# Minibinder against a phage integrase family protein (Pseudomonadota)

The target is a phage integrase family protein from Pseudomonadota; the sequence may be one domain of it.

Target sequence: MTSIQPGVSPLRQRMTDDMRMRQLSPKTQANYLRIVREFARYLKRSPDTATVEDLRNYQLYLVDRGTSPISLNAAITGLKFFFDITLWKPELMSSMQPVRVPRVLPVILSPNEVRRLIAATCNSKH

Starting minibinder: SMLDFLRAWFSPEKIEKALEEAAKVIPPRTPEELEEYYEKAADILEKEDEEEAEEAAEGGASNN

The complexes, and the effect of each sequence change, were inferred from a structure prediction model's own rating of the interface; nothing was measured.

## Helix 3: positions 57 and 43

It was through Ala57Leu that the first candidate modified the binder, and its predicted affinity for the target rose. Binder Ala57, on helix 3, had no steady contact with the target. Leu57 packed against target Pro26 and Lys27, and binder Glu50 also came to pack on target Arg34. The larger nonpolar side chain probably helped by covering surface that alanine could not reach. Ala57Leu was carried forward into the working design.

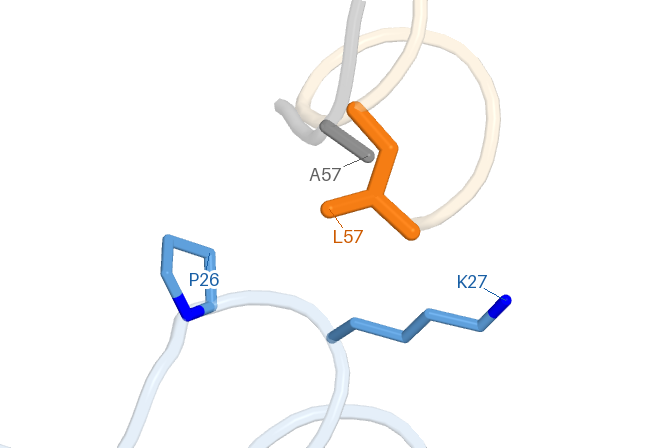
Ala57Leu, with the old side chain in gray, the new one in orange and target residues Pro26 and Lys27 in blue. Throughout, dashed lines are the polar contacts of just the one model drawn; the description keeps to bonds found in a majority of the models.

Once the Asp43Pro candidate was considered, binding was expected to decrease greatly relative to the working design. Binder Asp43, on helix 3, had formed a salt bridge with target Arg41; Pro43 made only slight contact there. Elsewhere, binder Met2 stopped packing on Arg41, Glu39 lost its backbone hydrogen bond to Arg41, and Glu46 lost its salt bridge with Arg37. Proline carries no charge and tends to disrupt helices, so either effect may have contributed. The working design was kept.

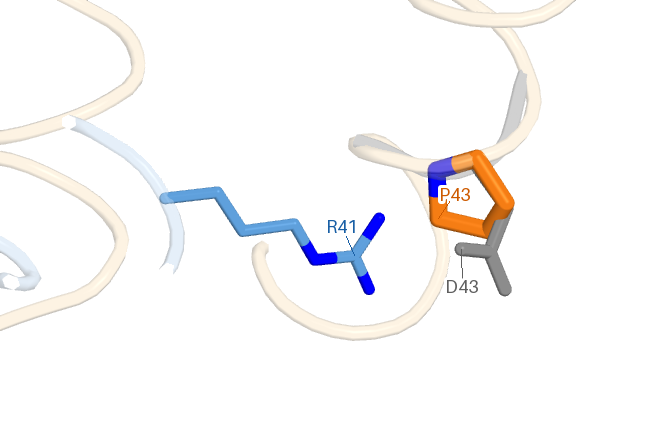
Asp43Pro, shown beside target residue Arg41.

## Helix 1 and the loop after it

Here was the call for Phe5Glu and Trp9Gln, made together: predicted binding was far down. In the working design, Phe5 packed on target Arg37, Ala40, Arg41 and Lys44. Trp9 packed on target Arg12, Leu33, Val36 and Arg37, and shared a backbone-to-backbone hydrogen bond with Ser9. With both replaced, the model could not place either new residue reliably. The loss of two large aromatic side chains is a likely reason, though the pair cannot show which mattered more. Neither replacement was kept.

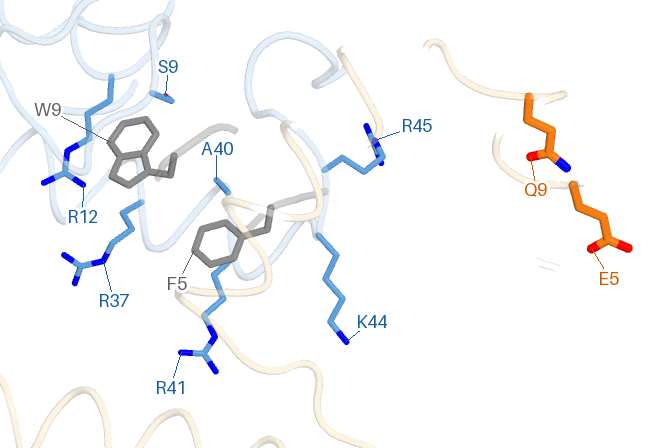
Phe5Glu and Trp9Gln, laid onto the earlier design's pose, near target residues Ser9, Arg12, Arg37, Ala40, Arg41, Lys44 and Arg45.

Model output for Ser11Gly: severely impaired binding to the target. Binder Ser11, in the loop between helices 1 and 2, had packed on target Gly7 and paired with it through a backbone-to-backbone hydrogen bond. Gly11 had only a slight contact with target Pro10, and the whole binder shifted. Phe5 gained packing on target Ser46 and Pro47, and Ala8 gained a backbone-to-backbone hydrogen bond with Leu11, but Ser1 and Met2 lost their contacts with Lys44, and Met2 also left Arg41. Glycine's extra flexibility may have loosened the loop. The working design stayed as it was.

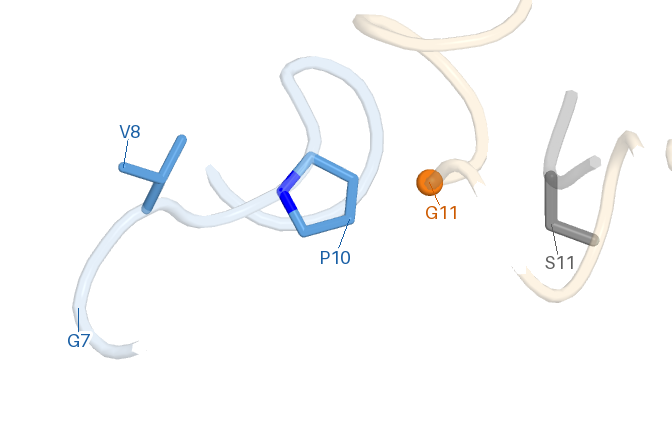
Ser11Gly, shown with target residues Gly7, Val8 and Pro10.

## Helix 3's acidic face, the loop and helix 2

The sequence containing Glu46Met was predicted to bind the target more loosely. Binder Glu46, on helix 3, both packed on target Arg37 and Arg41 and formed salt bridges with them. Met46 still packed on both arginines, and binder Asp49 added packing on Arg37, but the salt bridges were gone. Methionine has no charge to offer these two basic residues, which probably explains the drop. Glu46 was retained.

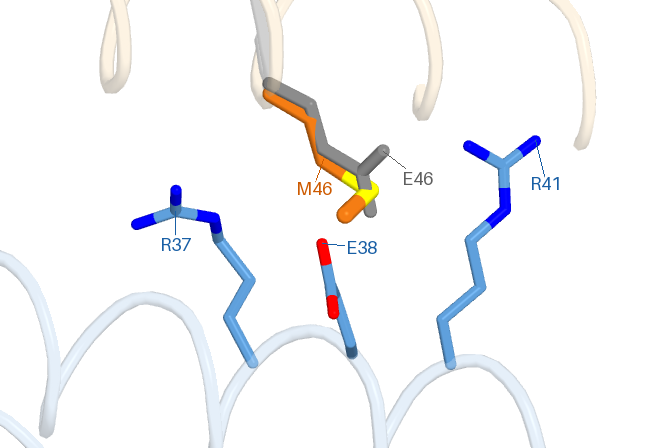
Glu46Met, shown with target residues Arg37, Glu38 and Arg41.

With Phe10Leu and Glu46Val in place together, the binder appeared, by prediction, to underperform the working design by a wide margin. Phe10, in the loop after helix 1, had made only slight contacts with target Gly7, Val8, Ser9, Arg12 and Arg37, while Glu46 held its salt bridges to Arg37 and Arg41. Neither new residue could be placed with confidence. The missing charge at position 46 may be part of the reason, but the pair leaves the role of Phe10Leu open. Both replacements were dropped.

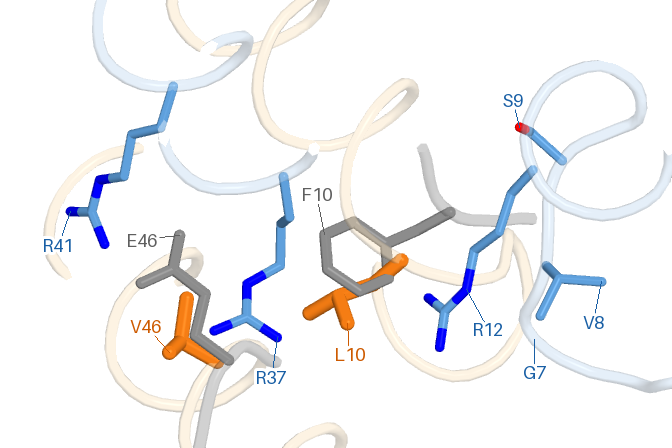
Phe10Leu and Glu46Val, laid onto the earlier design's pose, near target residues Gly7, Val8, Ser9, Arg12, Arg37 and Arg41.

It was through Glu50Ala that the next candidate modified the binder, and its predicted affinity for the target fell. Binder Glu50, on helix 3, had packed on target Arg34 and formed a salt bridge with Arg37. Ala50 made no steady contact with the target. A short, uncharged side chain cannot replace that ionic pairing, the likely source of the loss. Glu50 stayed in the working design.

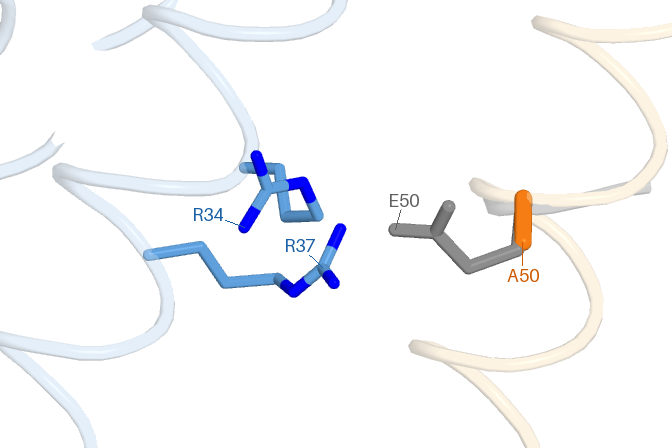
Glu50Ala, shown with target residues Arg34 and Arg37.

Once the Lys14Ala candidate was considered, binding was expected to stay about level with the working design. Binder Lys14, at the helix 2 part of the interface, packed on target Gly7, and Ala14 did the same. The lysine's charge had no modelled partner on the target, so losing it probably cost little. The replacement was not carried forward.

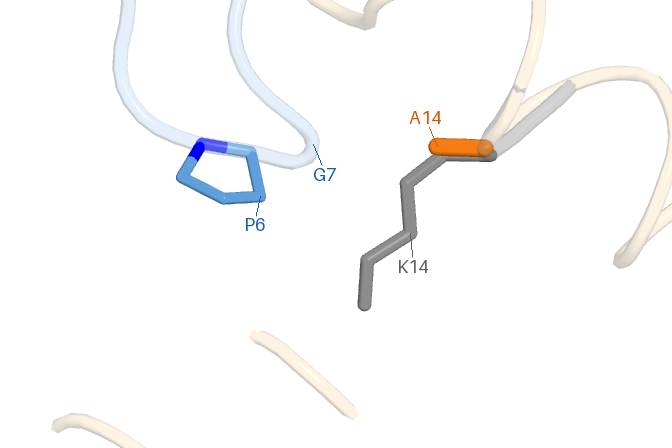
Lys14Ala, shown with target residues Pro6 and Gly7.

## The N-terminus, helix 1 and the end of helix 3

Here was the call for Ser1Arg and Phe10Thr, made together: predicted binding was far down. Arg1 kept the backbone-to-backbone hydrogen bond that Ser1 had made with target Lys44. Thr10 kept only a slight contact with target Ser9. The binder shifted: Trp9 lost its backbone hydrogen bond with Ser9 and its packing on Leu33, and Ser11 lost its backbone hydrogen bond with Gly7. Threonine lacks phenylalanine's aromatic bulk, which may have unsettled the loop, but an effect of Arg1 cannot be excluded. The working design was unchanged.

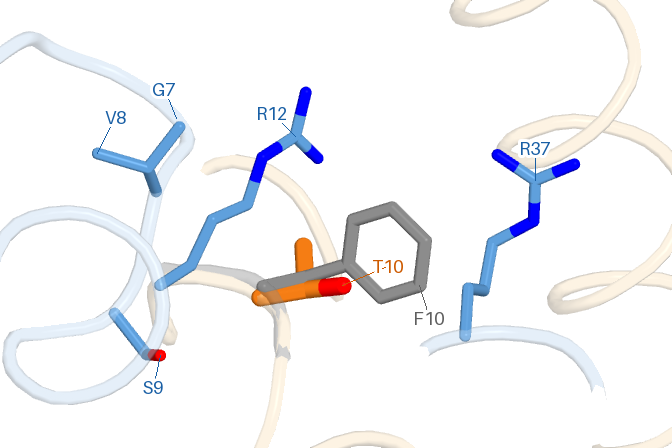
Phe10Thr, shown with target residues Gly7, Val8, Ser9, Arg12 and Arg37.

Model output for Phe5Tyr with Leu57Ile: impaired binding to the target. Both new side chains packed on the same target residues as before, Tyr5 on Arg37, Ala40, Arg41 and Lys44, and Ile57 on Pro26 and Lys27. The losses lay elsewhere on the binder: Glu39's salt bridge with Arg41, Glu46's with Arg37, and Glu50's packing on Arg34. Those weakened contacts with basic residues may account for the drop, but not for which replacement caused it. Phe5 and Leu57 were retained.

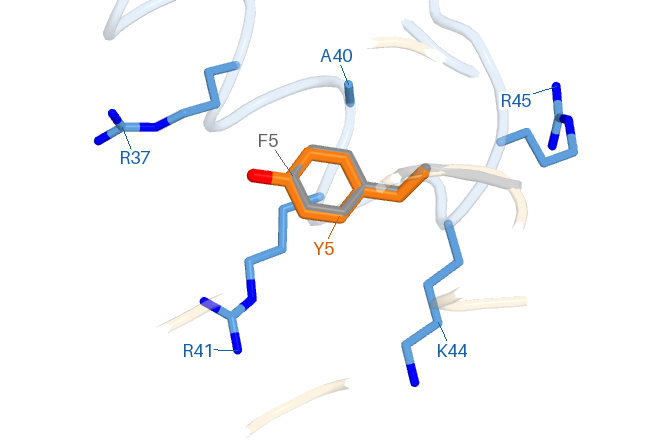
Phe5Tyr, shown with target residues Arg37, Ala40, Arg41, Lys44 and Arg45.

The sequence containing Leu6Ile and Glu50Asp was predicted to bind the target more tightly. Binder position 6, on helix 1, had no steady target contact before or after. Asp50 kept the salt bridge with target Arg37 but gave up packing on Arg34. Phe10 now packed on Arg37 and Ser11 on Val8, while Glu39 lost both its backbone hydrogen bond and its salt bridge to Arg41. Aspartate retains the negative charge, which fits the surviving salt bridge, but the contacts do not show which replacement brought the gain. Both entered the working design.

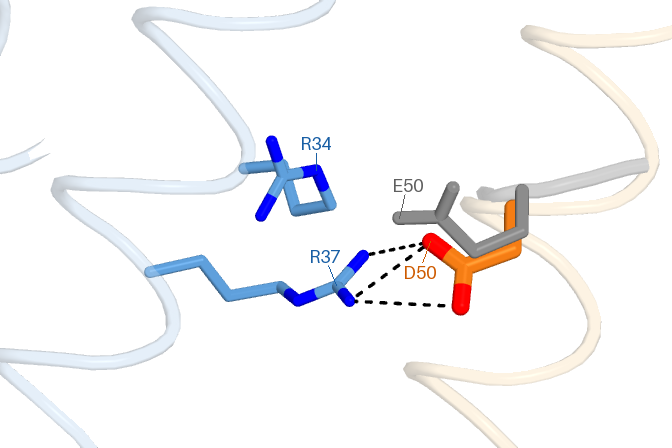
Glu50Asp, shown with target residues Arg34 and Arg37.

## Helix 2, then helix 1 and its loop

With Ala23Pro in place, the binder appeared, by prediction, to underperform the working design. Position 23 of the binder, on helix 2, touched nothing steadily on the target with either residue, so the contacts do not explain the result. Proline fits poorly inside a helix, and a disturbed binder fold is a possible cause. Ala23 was kept.

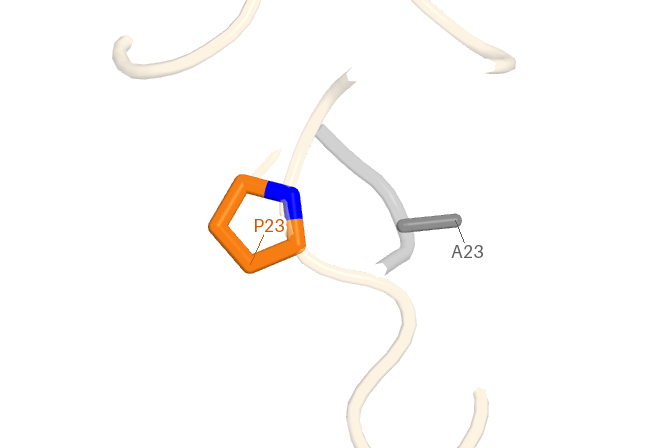
Ala23Pro, at a position with no target residue close enough to be drawn.

It was through Met2Glu and Trp9Gln together that the next candidate modified the binder, and its predicted affinity for the target fell sharply. Met2 had packed on target Arg41 and Lys44. Trp9 had kept its backbone pairing with Ser9 and packed on Arg12, Leu33, Val36, Arg37 and also Pro47. Neither Glu2 nor Gln9 could be placed with confidence. Glutamine is smaller than tryptophan and not aromatic, a plausible reason for the loss, but the share owed to Met2Glu is unknown. The working design stood.

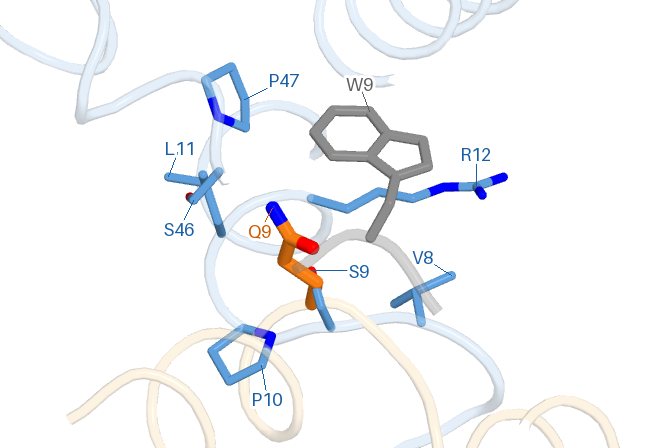
Trp9Gln, laid onto the earlier design's pose, near target residues Val8, Ser9, Pro10, Leu11, Arg12, Ser46 and Pro47.

Once the Phe10Tyr candidate was considered, binding was expected to stay about level with the working design. Phe10 had packed on target Arg37; Tyr10 made only light contacts with Gly7, Val8, Ser9, Arg12 and Arg37, and binder Ser11 no longer packed on Val8. Tyrosine keeps an aromatic ring of similar size, which may be why so little changed overall. Phe10 remained.

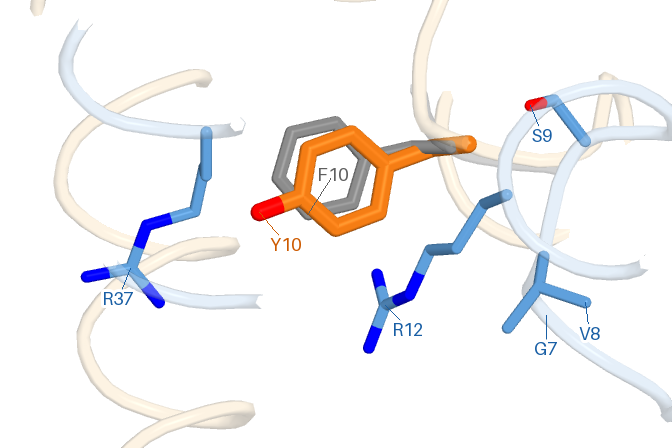
Phe10Tyr, shown with target residues Gly7, Val8, Ser9, Arg12 and Arg37.

## Position 8 on helix 1 and position 46 on helix 3

Here was the call for Ala8Asp: predicted binding was down. Binder Ala8 made a backbone hydrogen bond to target Ser9 and packed on Ser46. Asp8 kept both and added a hydrogen bond to Ser46. However, Ser11 lost its packing on Val8, and Lys14 lost its packing on Gly7. Those losses may outweigh the added bond, though the contacts do not settle the matter. Ala8 was retained.

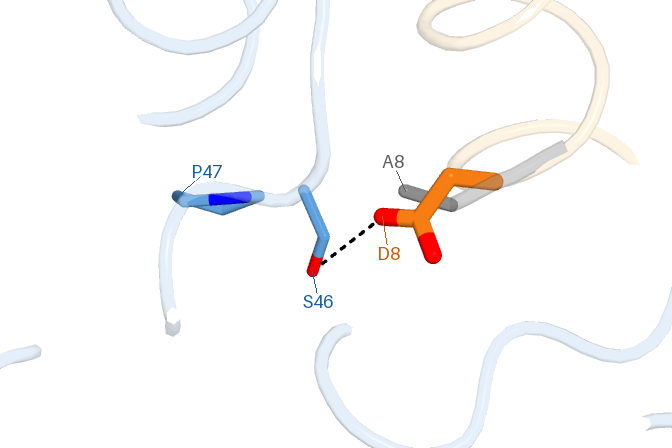
Ala8Asp, shown with target residues Ser46 and Pro47.

Model output for Ala8Phe: severely impaired binding to the target. Phe8 kept the backbone hydrogen bond to Ser9 and packed on more of the target, reaching Leu11, Ala40, Ser46 and Pro47. Meanwhile, binder Phe5 stopped packing on Lys44. The large ring was probably too bulky for a place that had held alanine, despite its added contacts. The working design was kept.

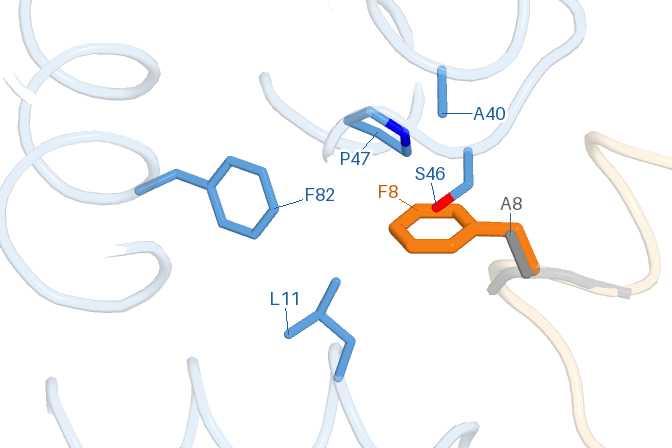
Ala8Phe, shown with target residues Leu11, Ala40, Ser46, Pro47 and Phe82.

The sequence containing Glu46Ala was predicted to bind the target more loosely. Ala46 packed on target Arg37 and made a backbone hydrogen bond to it, but both salt bridges and the packing on Arg41 were lost. Binder Ser11 gained a side-chain hydrogen bond to the backbone of Gly7, and Glu39 regained a salt bridge with Arg41. As with methionine here, the missing negative charge is the likely reason. Glu46 was kept.

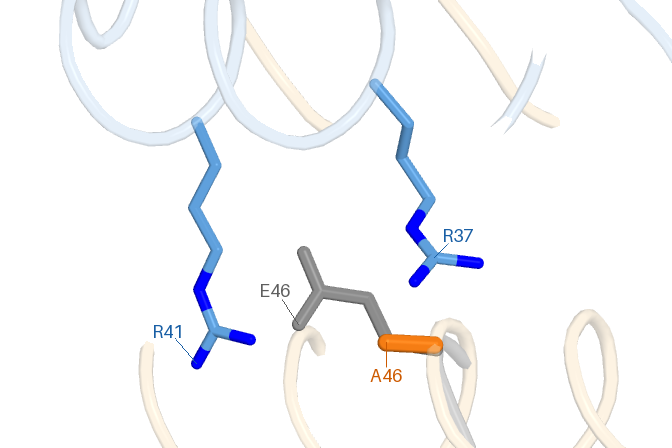
Glu46Ala, shown with target residues Arg37 and Arg41.

## The final design

The best design overall carried Ala57Leu, Leu6Ile and Glu50Asp, and was predicted to bind far better than the starting minibinder.

Final sequence: SMLDFIRAWFSPEKIEKALEEAAKVIPPRTPEELEEYYEKAADILEKEDDEEAEEALEGGASNN

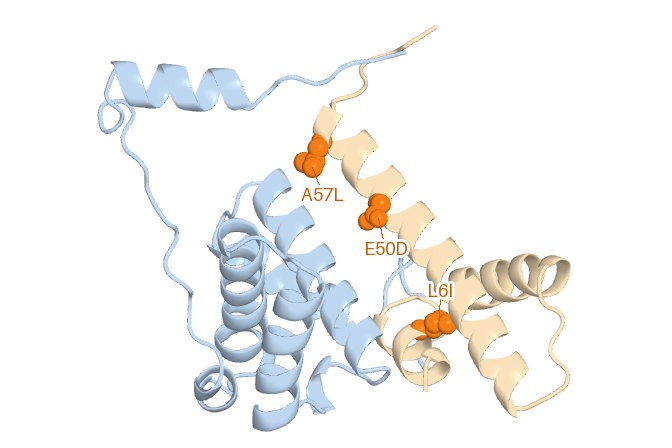
The whole final complex, with the target in pale blue, the binder in pale orange and the side chains that differ from the start as orange spheres.

## What this target wants from a binder

The predictions favor negative charge on helix 3, facing the target's basic residues Arg12, Arg37, Arg41 and Lys44. Position 46 has the clearest case for glutamate: methionine and alanine each lowered predicted binding on their own. Position 50 needs an acid, since alanine cost affinity, while aspartate was accepted alongside Leu6Ile. Acids at 35, 39, 43 and 49 also make modelled salt bridges, but no trial isolated their charge.

Helix 1 supplies the aromatic contacts. Trp9 and Phe5 look important, although both were replaced only in pairs. Position 10 tolerates tyrosine; leucine and threonine there came only in losing pairs, so a need for an aromatic ring is likely but unproven. Position 8 favors small, uncharged alanine over aspartate and especially phenylalanine. Ser11 is preferred to glycine, while Lys14 can become alanine at little predicted cost.

At position 57, leucine is favored over alanine, for its nonpolar reach to Pro26 and Lys27. The predictions also advise against proline at helix positions 23 and 43, and against judging a replacement by its added contacts alone, as Ala8Phe shows.